Researcher: What is the target, and where does the binder sit?

Modeller: It is the large ribosomal subunit protein eL33 from Thermoprotei. The site is a patch of strands and neighbouring loops, with exposed hydrophobic side chains among several basic ones. Every structure and binding outcome here is computed, not measured at the bench.

Researcher: The target sequence is: MSEQQTKHIRGVIMGYRRGSNTQYNNQVLVKVFIEPKLVGTLVGAKVIASDRYGNVYRGKIIRIHSFNKSIAVVVFKPNIPGQMIGQLVTIIPRR

The starting design, a 94-residue helical minibinder, is: SLSDEEIEGIARELLANPNLERIRAAARLAGGIKDKERKLRTGGAILVALARLGSGDPKVPDLMIDTVYLIAEPDDDIDEVVDRMVEYAQEANQ

The two are predicted to dock like this:
Amino acid sequence: MSEQQTKHIRGVIMGYRRGSNTQYNNQVLVKVFIEPKLVGTLVGAKVIASDRYGNVYRGKIIRIHSFNKSIAVVVFKPNIPGQMIGQLVTIIPRR
Amino acid sequence: SLSDEEIEGIARELLANPNLERIRAAARLAGGIKDKERKLRTGGAILVALARLGSGDPKVPDLMIDTVYLIAEPDDDIDEVVDRMVEYAQEANQ
């Protein structure tokens, strides 16, 4: 294998981002399975979520919610349904 | 060597009865498609097959990443490849 291996990065949907009295339905907290020191490199990365019916959703990491816990804020278009909390998502690293 | 039409046909057959090995084979074949729109469309079909296989297996997101990079040509913007593949996936799943 050459030095061109693709890095596999997974995440899990933790829930919707919430303010003090507001839920932001288009903003989702995603736990990213990567070393905390590297999570900042993923800002701007594309995210793919999907369900068992073949529906595919695209998102983008807009910022890091917690560097220590490797939690990113992801905006999805279209909004993901609430039953997707706990589902794995795909994080597409930039090259 | 196989034409783009022949590659798409074989990929479609592999995706009709999908498992991880058949989808991986379809992704590797799709990397050889020369016409960019056919390549992206086949990439979209692979995303749908992976979605239906289920999100509980971590090999599913791994293969989605691999597929994006097999479809992407060296100078492509990865963000645009993802967007185009997802658009084709949404069309295919209607």

Each variant is compared with the template, the best design so far, and mutations are always in the binder. Take R52M with G56L. Binder R52 grazes target D51 through G54, and binder G56 grazes target L88. Does the pair weaken binding?

Modeller: Yes, it is predicted to, so the template stays. Both new residues remain at the fringe, as before. They may add hydrophobic surface without burying it, but the contacts reveal no clear cause.

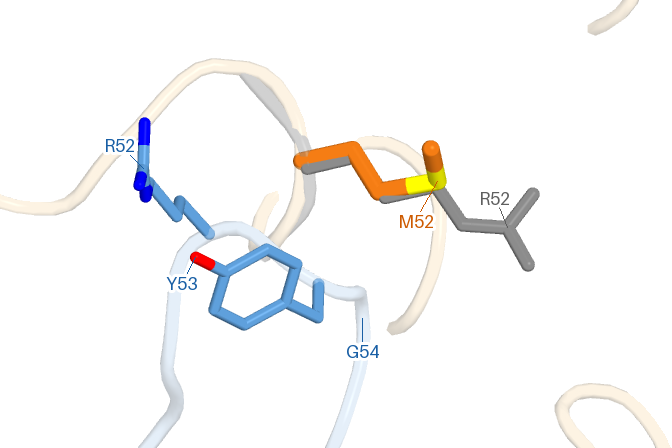
R52M near target R52, Y53 and G54, with the old side chain gray, the new one orange and the target's residues blue. The close-ups each come from a single predicted structure, whose polar contacts are dashed; only those that persist from model to model count as bonds in the text.

Researcher: Next, L47I with I65F. Binder L47 hardly reaches target I48 and V56, while I65 lies against target T6, H8, I9 and T90 through I92. What do you predict for complex formation?

Modeller: It is predicted to be favoured, and this becomes the template. I47 rests on target V56, and F65 keeps most of the old contacts while reaching target P93. The ring probably covers this partly hydrophobic patch better, though either mutation could contribute.

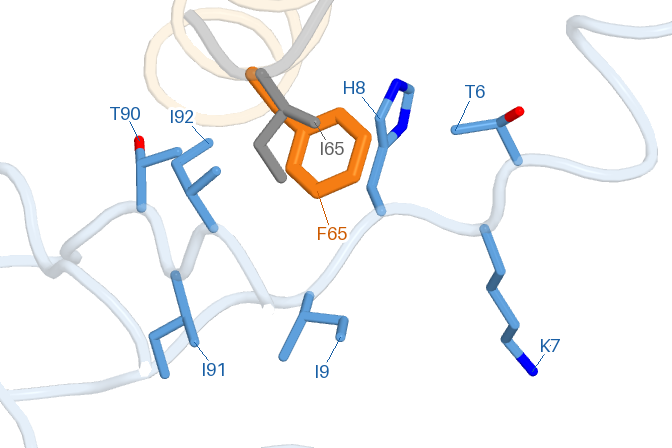
I65F beside target T6, H8, I9 and T90 through I92.

Researcher: In P74E with V86Y, the proline skims target R95 and the valine sits on target V56. Is binding stronger or weaker?

Modeller: Much weaker in the prediction, with no reliable bound arrangement. Tyrosine may be too large for the valine's space, or the binder's loop may need its rigid proline.

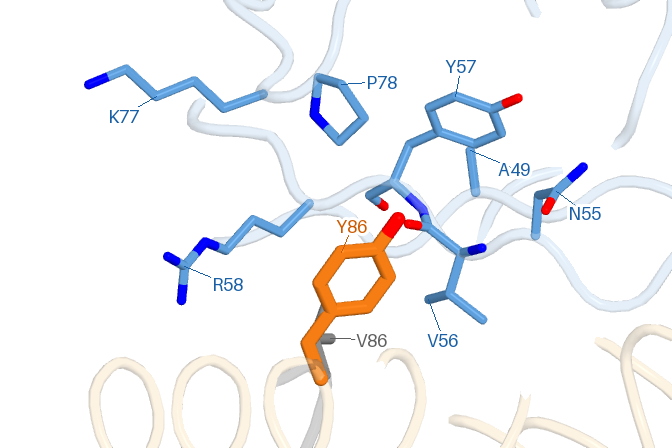
V86Y laid onto the template's pose, near target N55, V56 and R58.

Researcher: Now D62Y with E87Q. Binder D62 hydrogen-bonds to target H8 and forms a salt bridge with target R10, and E87 pairs with target R58. Upgrade or downgrade?

Modeller: A large predicted downgrade, and the binder cannot be placed with confidence. Each mutation removes a negative charge facing an arginine, which plausibly explains it.

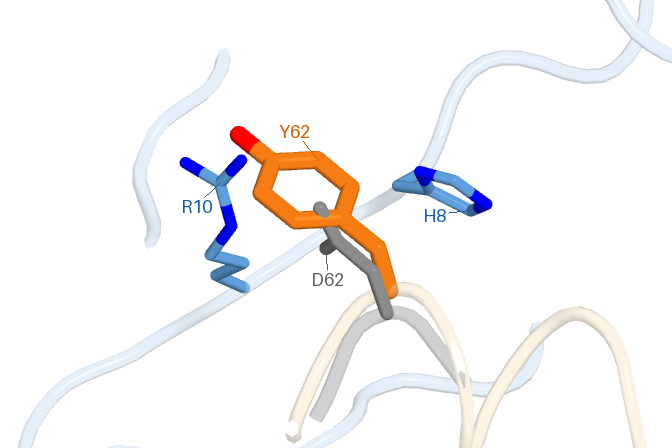
D62Y laid onto the template's pose, beside target H8 and R10.

Researcher: P58K and P61V replace prolines in the binder's fourth helix. P58 touches target R10 and L88, and P61 touches target L88 and T90. What happens to affinity?

Modeller: Predicted affinity rises, and both mutations join the template. V61 adds target V89 and retains a backbone hydrogen bond to target T90. K58 sits near target R10 despite their like charges. Removing prolines may suit the helix enough to offset that repulsion.

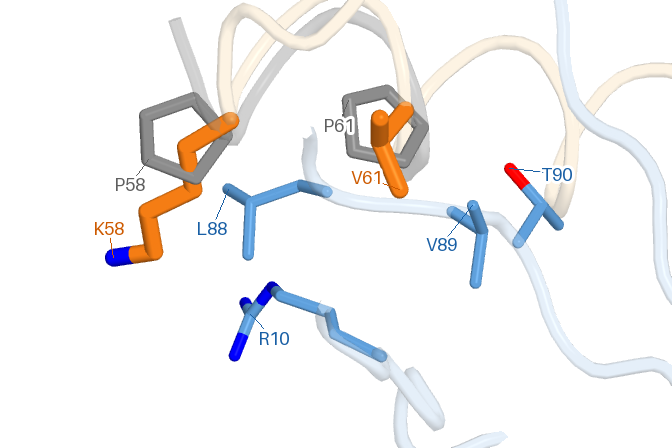
P61V and P58K with target R10, L88, V89 and T90.

Researcher: Binder A51 lies against target G54, and D83 forms salt bridges with target K46 and R58. A colleague thinks A51I with D83T binds more poorly than the template. Is that so?

Modeller: Yes, far more poorly by prediction, and no dependable complex emerges. Threonine cannot supply those salt bridges, and isoleucine may crowd the alanine's spot.

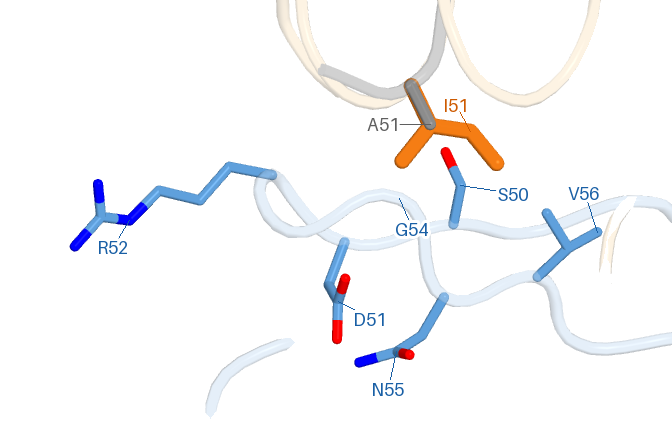
A51I laid onto the template's pose, near target S50, G54 and V56.

Researcher: Consider D62E with N93L. Binder D62 engages target H8 and R10. N93 hydrogen-bonds to target N55 and the backbone of target Y53 and G54. Is binding weakened?

Modeller: Yes, sharply, according to the model. E62 keeps the salt bridge but loses the hydrogen bond to target H8. L93 touches target G54 and N55 without bonding to them. Retaining charge and contact seems insufficient when those hydrogen bonds go.

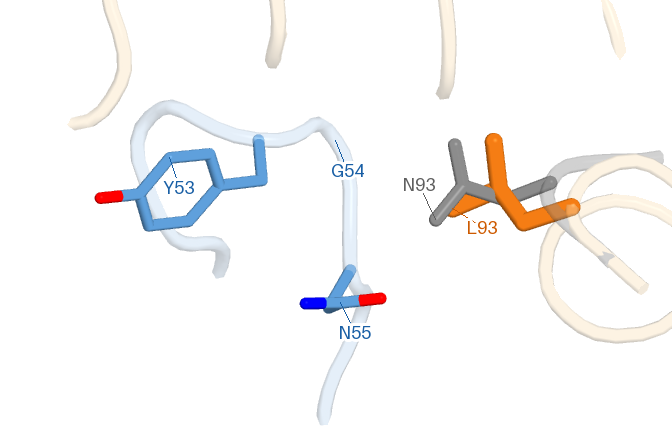
N93L beside target Y53, G54 and N55.

Researcher: Then S55H, K58A and F65L. Binder S55 touches target S50 and D51 and bonds to the target's R52 backbone. K58 meets target R10, and F65 spans target T6 through I9 and T90 through I92. How does complex formation fare?

Modeller: It is predicted to be strongly disfavoured. H55 loses the backbone bond, A58 still touches target R10, and L65 reaches only target T6, H8 and I92. Reduced coverage at binder position 65 is a likely cause, though not an isolated one.

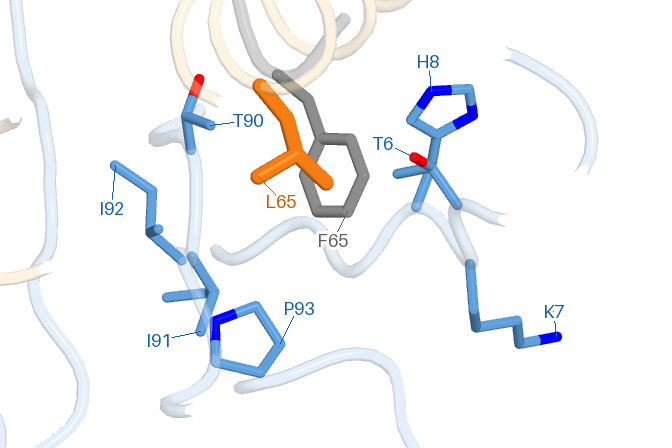
F65L near target T6, H8 and T90 through P93.

Researcher: For I78V with N93D, the isoleucine leans on target R94 and R95, and the asparagine bonds to target Y53 through N55. Stronger or weaker?

Modeller: Weaker, as modelled. V78 loses target R94, and D93 bonds only to the target's N55 backbone. Asparagine's amide can donate hydrogen bonds, unlike aspartate or leucine side chains, which may explain both results at that position.

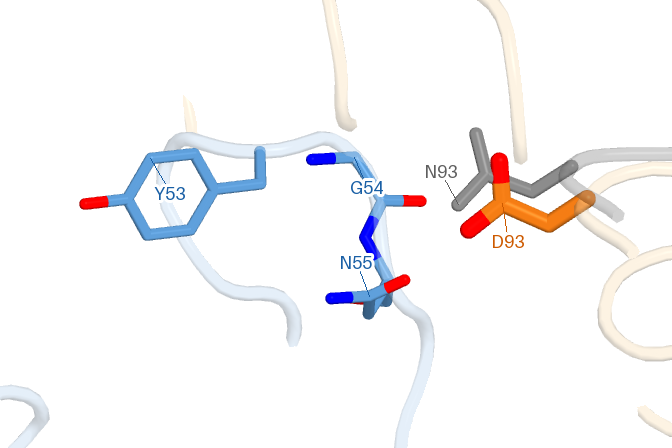
N93D beside target Y53, G54 and N55.

Researcher: Next, V61S with Y69E. Binder V61 covers target L88 through T90, and Y69 touches target I92. Is that an upgrade or a downgrade?

Modeller: Neither; it is a predicted sideways move, and the template stays. S61 trades packing for an extra hydrogen bond to target T90, while E69 has no lasting contact. The new bond may compensate, or the lost packing may matter little.

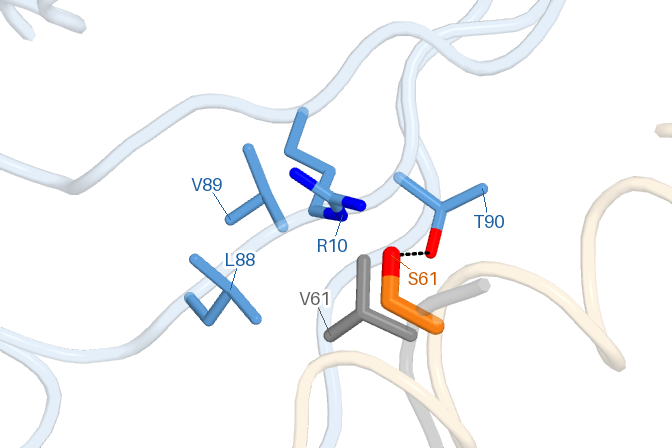
V61S with target R10, L88, V89 and T90.

Researcher: What do A51V and R52K do to affinity? The alanine meets target G54, and the arginine just brushes target R52 through G54.

Modeller: They reduce predicted affinity. V51 adds target S50, but K52 makes no stable contact, and binder N93 loses its bond to the target's Y53 backbone. A branched side chain at position 51 may nudge this target loop away from the asparagine.

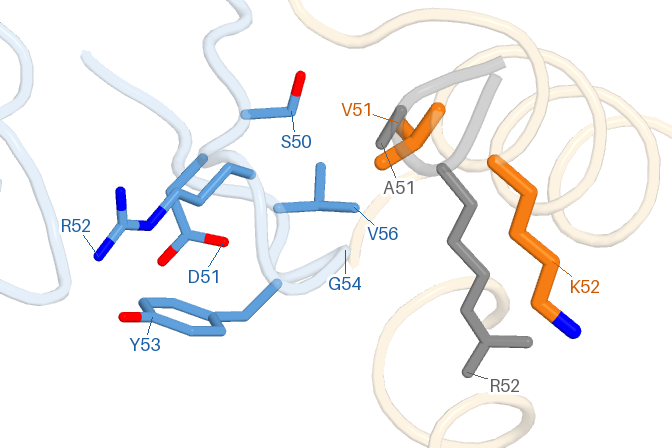
A51V and R52K near target S50 through G54 and V56.

Researcher: My colleague expects poorer binding from A51I with Y69F, where the old residues touch target G54 and I92 respectively. Do you agree?

Modeller: Yes, the prediction agrees. I51 adds target S50 and V56, and F69 adds target P93. Yet binder I47 leaves target V56, and binder N93 again loses its bond to target Y53. Extra bulk at position 51 seems to displace useful contacts.

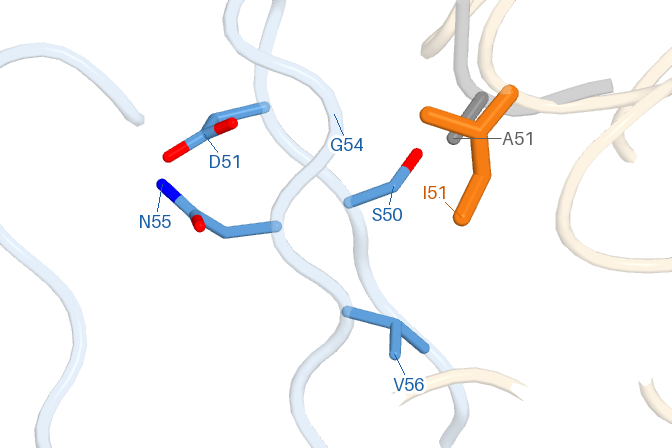
A51I beside target S50, G54 and V56.

Researcher: Now V48I, M64Q and D83E. Binder V48 skims target G54, M64 rests on target T90, and D83 bridges target K46 and R58. Do these weaken binding?

Modeller: Yes, predicted binding drops greatly. I48 stays marginal, Q64 swaps its packing for a hydrogen bond to target S50, and E83 pairs with target R58 but not K46. The shorter aspartate may fit better between those charges, though the other mutations could share the blame.

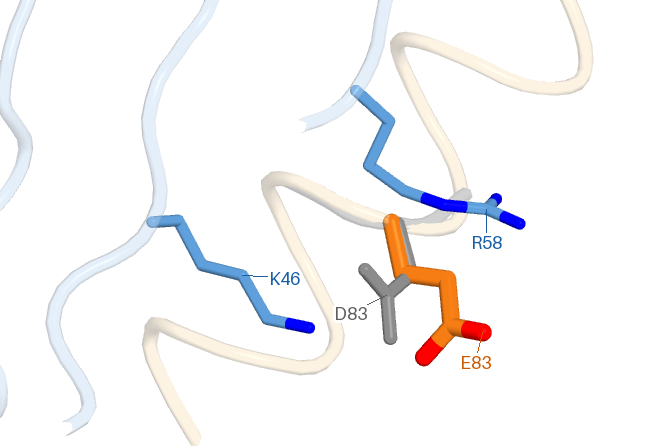
D83E with target K46 and R58.

Researcher: In A25E, G56Q and L70I, the alanine and leucine have no lasting target contact, while the glycine grazes target Q87 and L88. What is the outlook for complex formation?

Modeller: It is predicted to be favoured, and all three enter the template. Q56 lies against target Q87 and hydrogen-bonds to it, which the earlier leucine could not do through its side chain. Binder F65 and Y69 also reach target Q5. The new bond is the most visible explanation, but E25 and I70, still without contacts, could act through the fold.

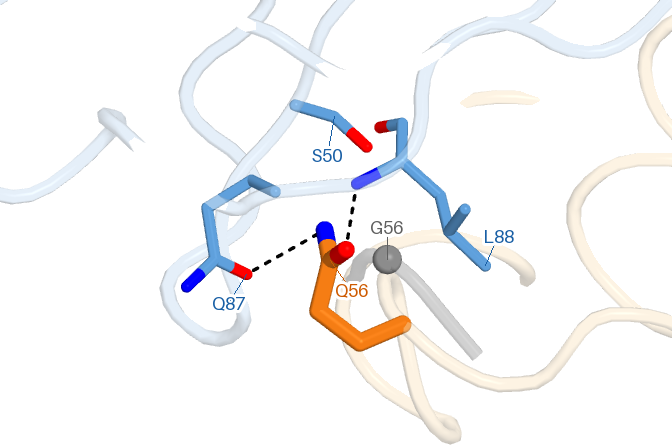
G56Q near target S50, Q87 and L88.

Researcher: Take Y69F with I78L. Binder Y69 now touches target Q5 and I92 and bonds to the target's P93 backbone, and I78 touches target R95. Stronger or weaker?

Modeller: Neither; predicted binding is about equal, so neither is kept. F69 loses the bond but lies on target I92 and P93, and L78 keeps target R95. The hydroxyl looks dispensable, which points toward A51I as the problem in the earlier Y69F variant.

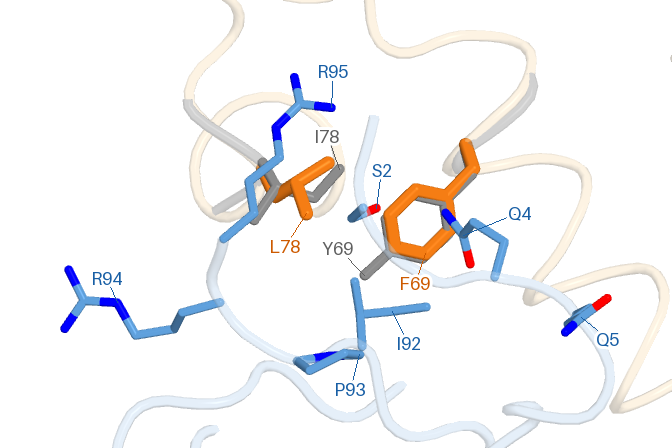
Y69F and I78L near target Q5 and I92 through R95.

Researcher: With K58Q, V68T and D75W, the lysine adjoins target R10, the valine touches target I92, and the aspartate has no steady partner. Upgrade or downgrade?

Modeller: A sideways move in the model, leaving the template unchanged. Q58 and T68 keep the same partners, and W75 finds none. Removing the like charge brings no evident gain, so that repulsion is probably mild.

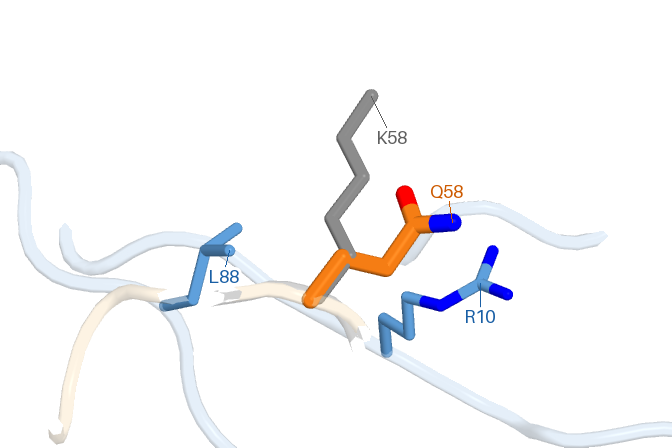
K58Q near target R10 and L88.

Researcher: Next, F65G, Y69W and I78Y. Binder F65 covers target Q5, H8, I9 and T90 through P93. Y69 meets target Q5, I92 and P93, and I78 meets target R95. How does affinity respond?

Modeller: Predicted affinity falls steeply, and the binder shifts position. G65 only grazes target K31, Y78 grazes target F33 and I34, and W69 has no stable partner. Glycine probably removes a central anchor and loosens the helix, while the larger rings may add crowding.

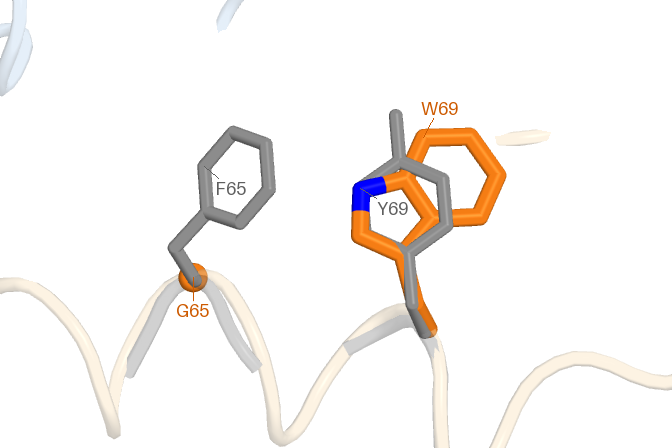
F65G and Y69W, with the old binder laid onto the new pose and no target residue close enough to draw.

Researcher: Binder R52 skims target D51 through G54, and A72 skims target R95. Is my colleague correct that R52Y with A72I binds more poorly?

Modeller: No, predicted binding is comparable, and the template stays. Y52 lies on target Y53 and G54 and bonds to the Y53 backbone, while I72 rests on target R95. However, binder F65 and Y69 lose target Q5, and Y69 loses its backbone bond, so gains and losses may cancel.

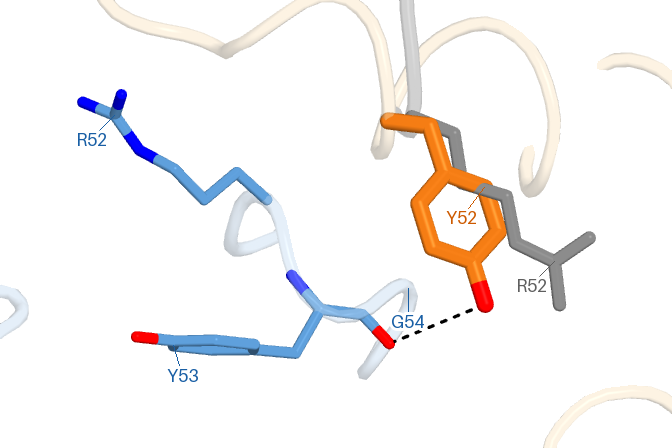
R52Y beside target R52, Y53 and G54.

Researcher: Consider D83E with N93L. The aspartate bridges target K46 and R58, and the asparagine bonds to target Y53 through N55. Does this weaken binding?

Modeller: Yes, that is the prediction. E83 again loses target K46, L93 makes no hydrogen bonds, and binder E87 loses its salt bridge with target R58. Both positions seem to depend on well-placed polar groups.

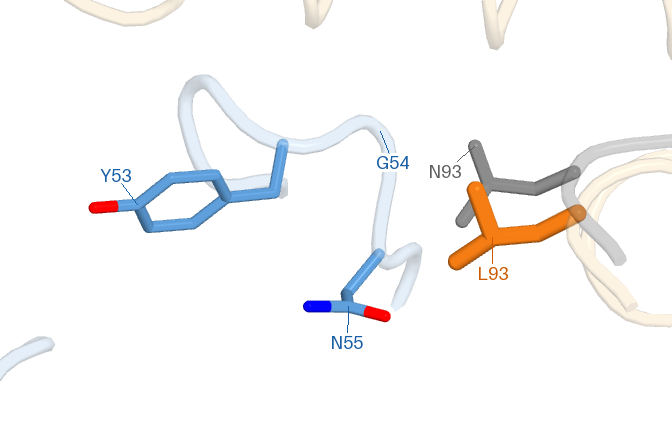
N93L near target Y53, G54 and N55.

Researcher: Which design is best overall?

Modeller: The current template, carrying A25E, L47I, G56Q, P58K, P61V, I65F and L70I. It is predicted to bind far better than the start, with a confidently modelled interface.

Its sequence is: SLSDEEIEGIARELLANPNLERIREAARLAGGIKDKERKLRTGGAIIVALARLGSQDKKVVDLMFDTVYIIAEPDDDIDEVVDRMVEYAQEANQ

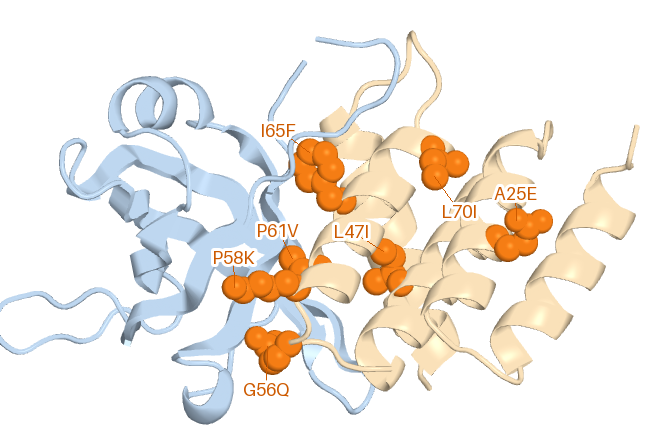
The final complex, with the target pale blue, the binder pale orange and side chains that differ from the start as orange spheres.

Researcher: What does this target want from a binder?

Modeller: Mutations came in groups, so individual roles are inferences. The predictions favour a hydrophobic centre, with binder F65 spread over target H8 and T90 through P93, binder V68 and V82 on target I92, and binder I47 and V86 on target V56.

Around it they favour short acidic side chains: binder D62 facing target H8 and R10, and D83 between target K46 and R58, supported by binder D79 and E87. At the edges they favour amides, with binder N93 bonding to target Y53 through N55 and binder Q56 to target Q87. Binder positions 58, 61 and 69 look more tolerant, although removing the prolines at 58 and 61 appears helpful.

The predictions argue against shrinking binder F65, enlarging A51, lengthening or neutralising D62 or D83, and replacing N93. Tyrosine at binder position 86 also looks risky.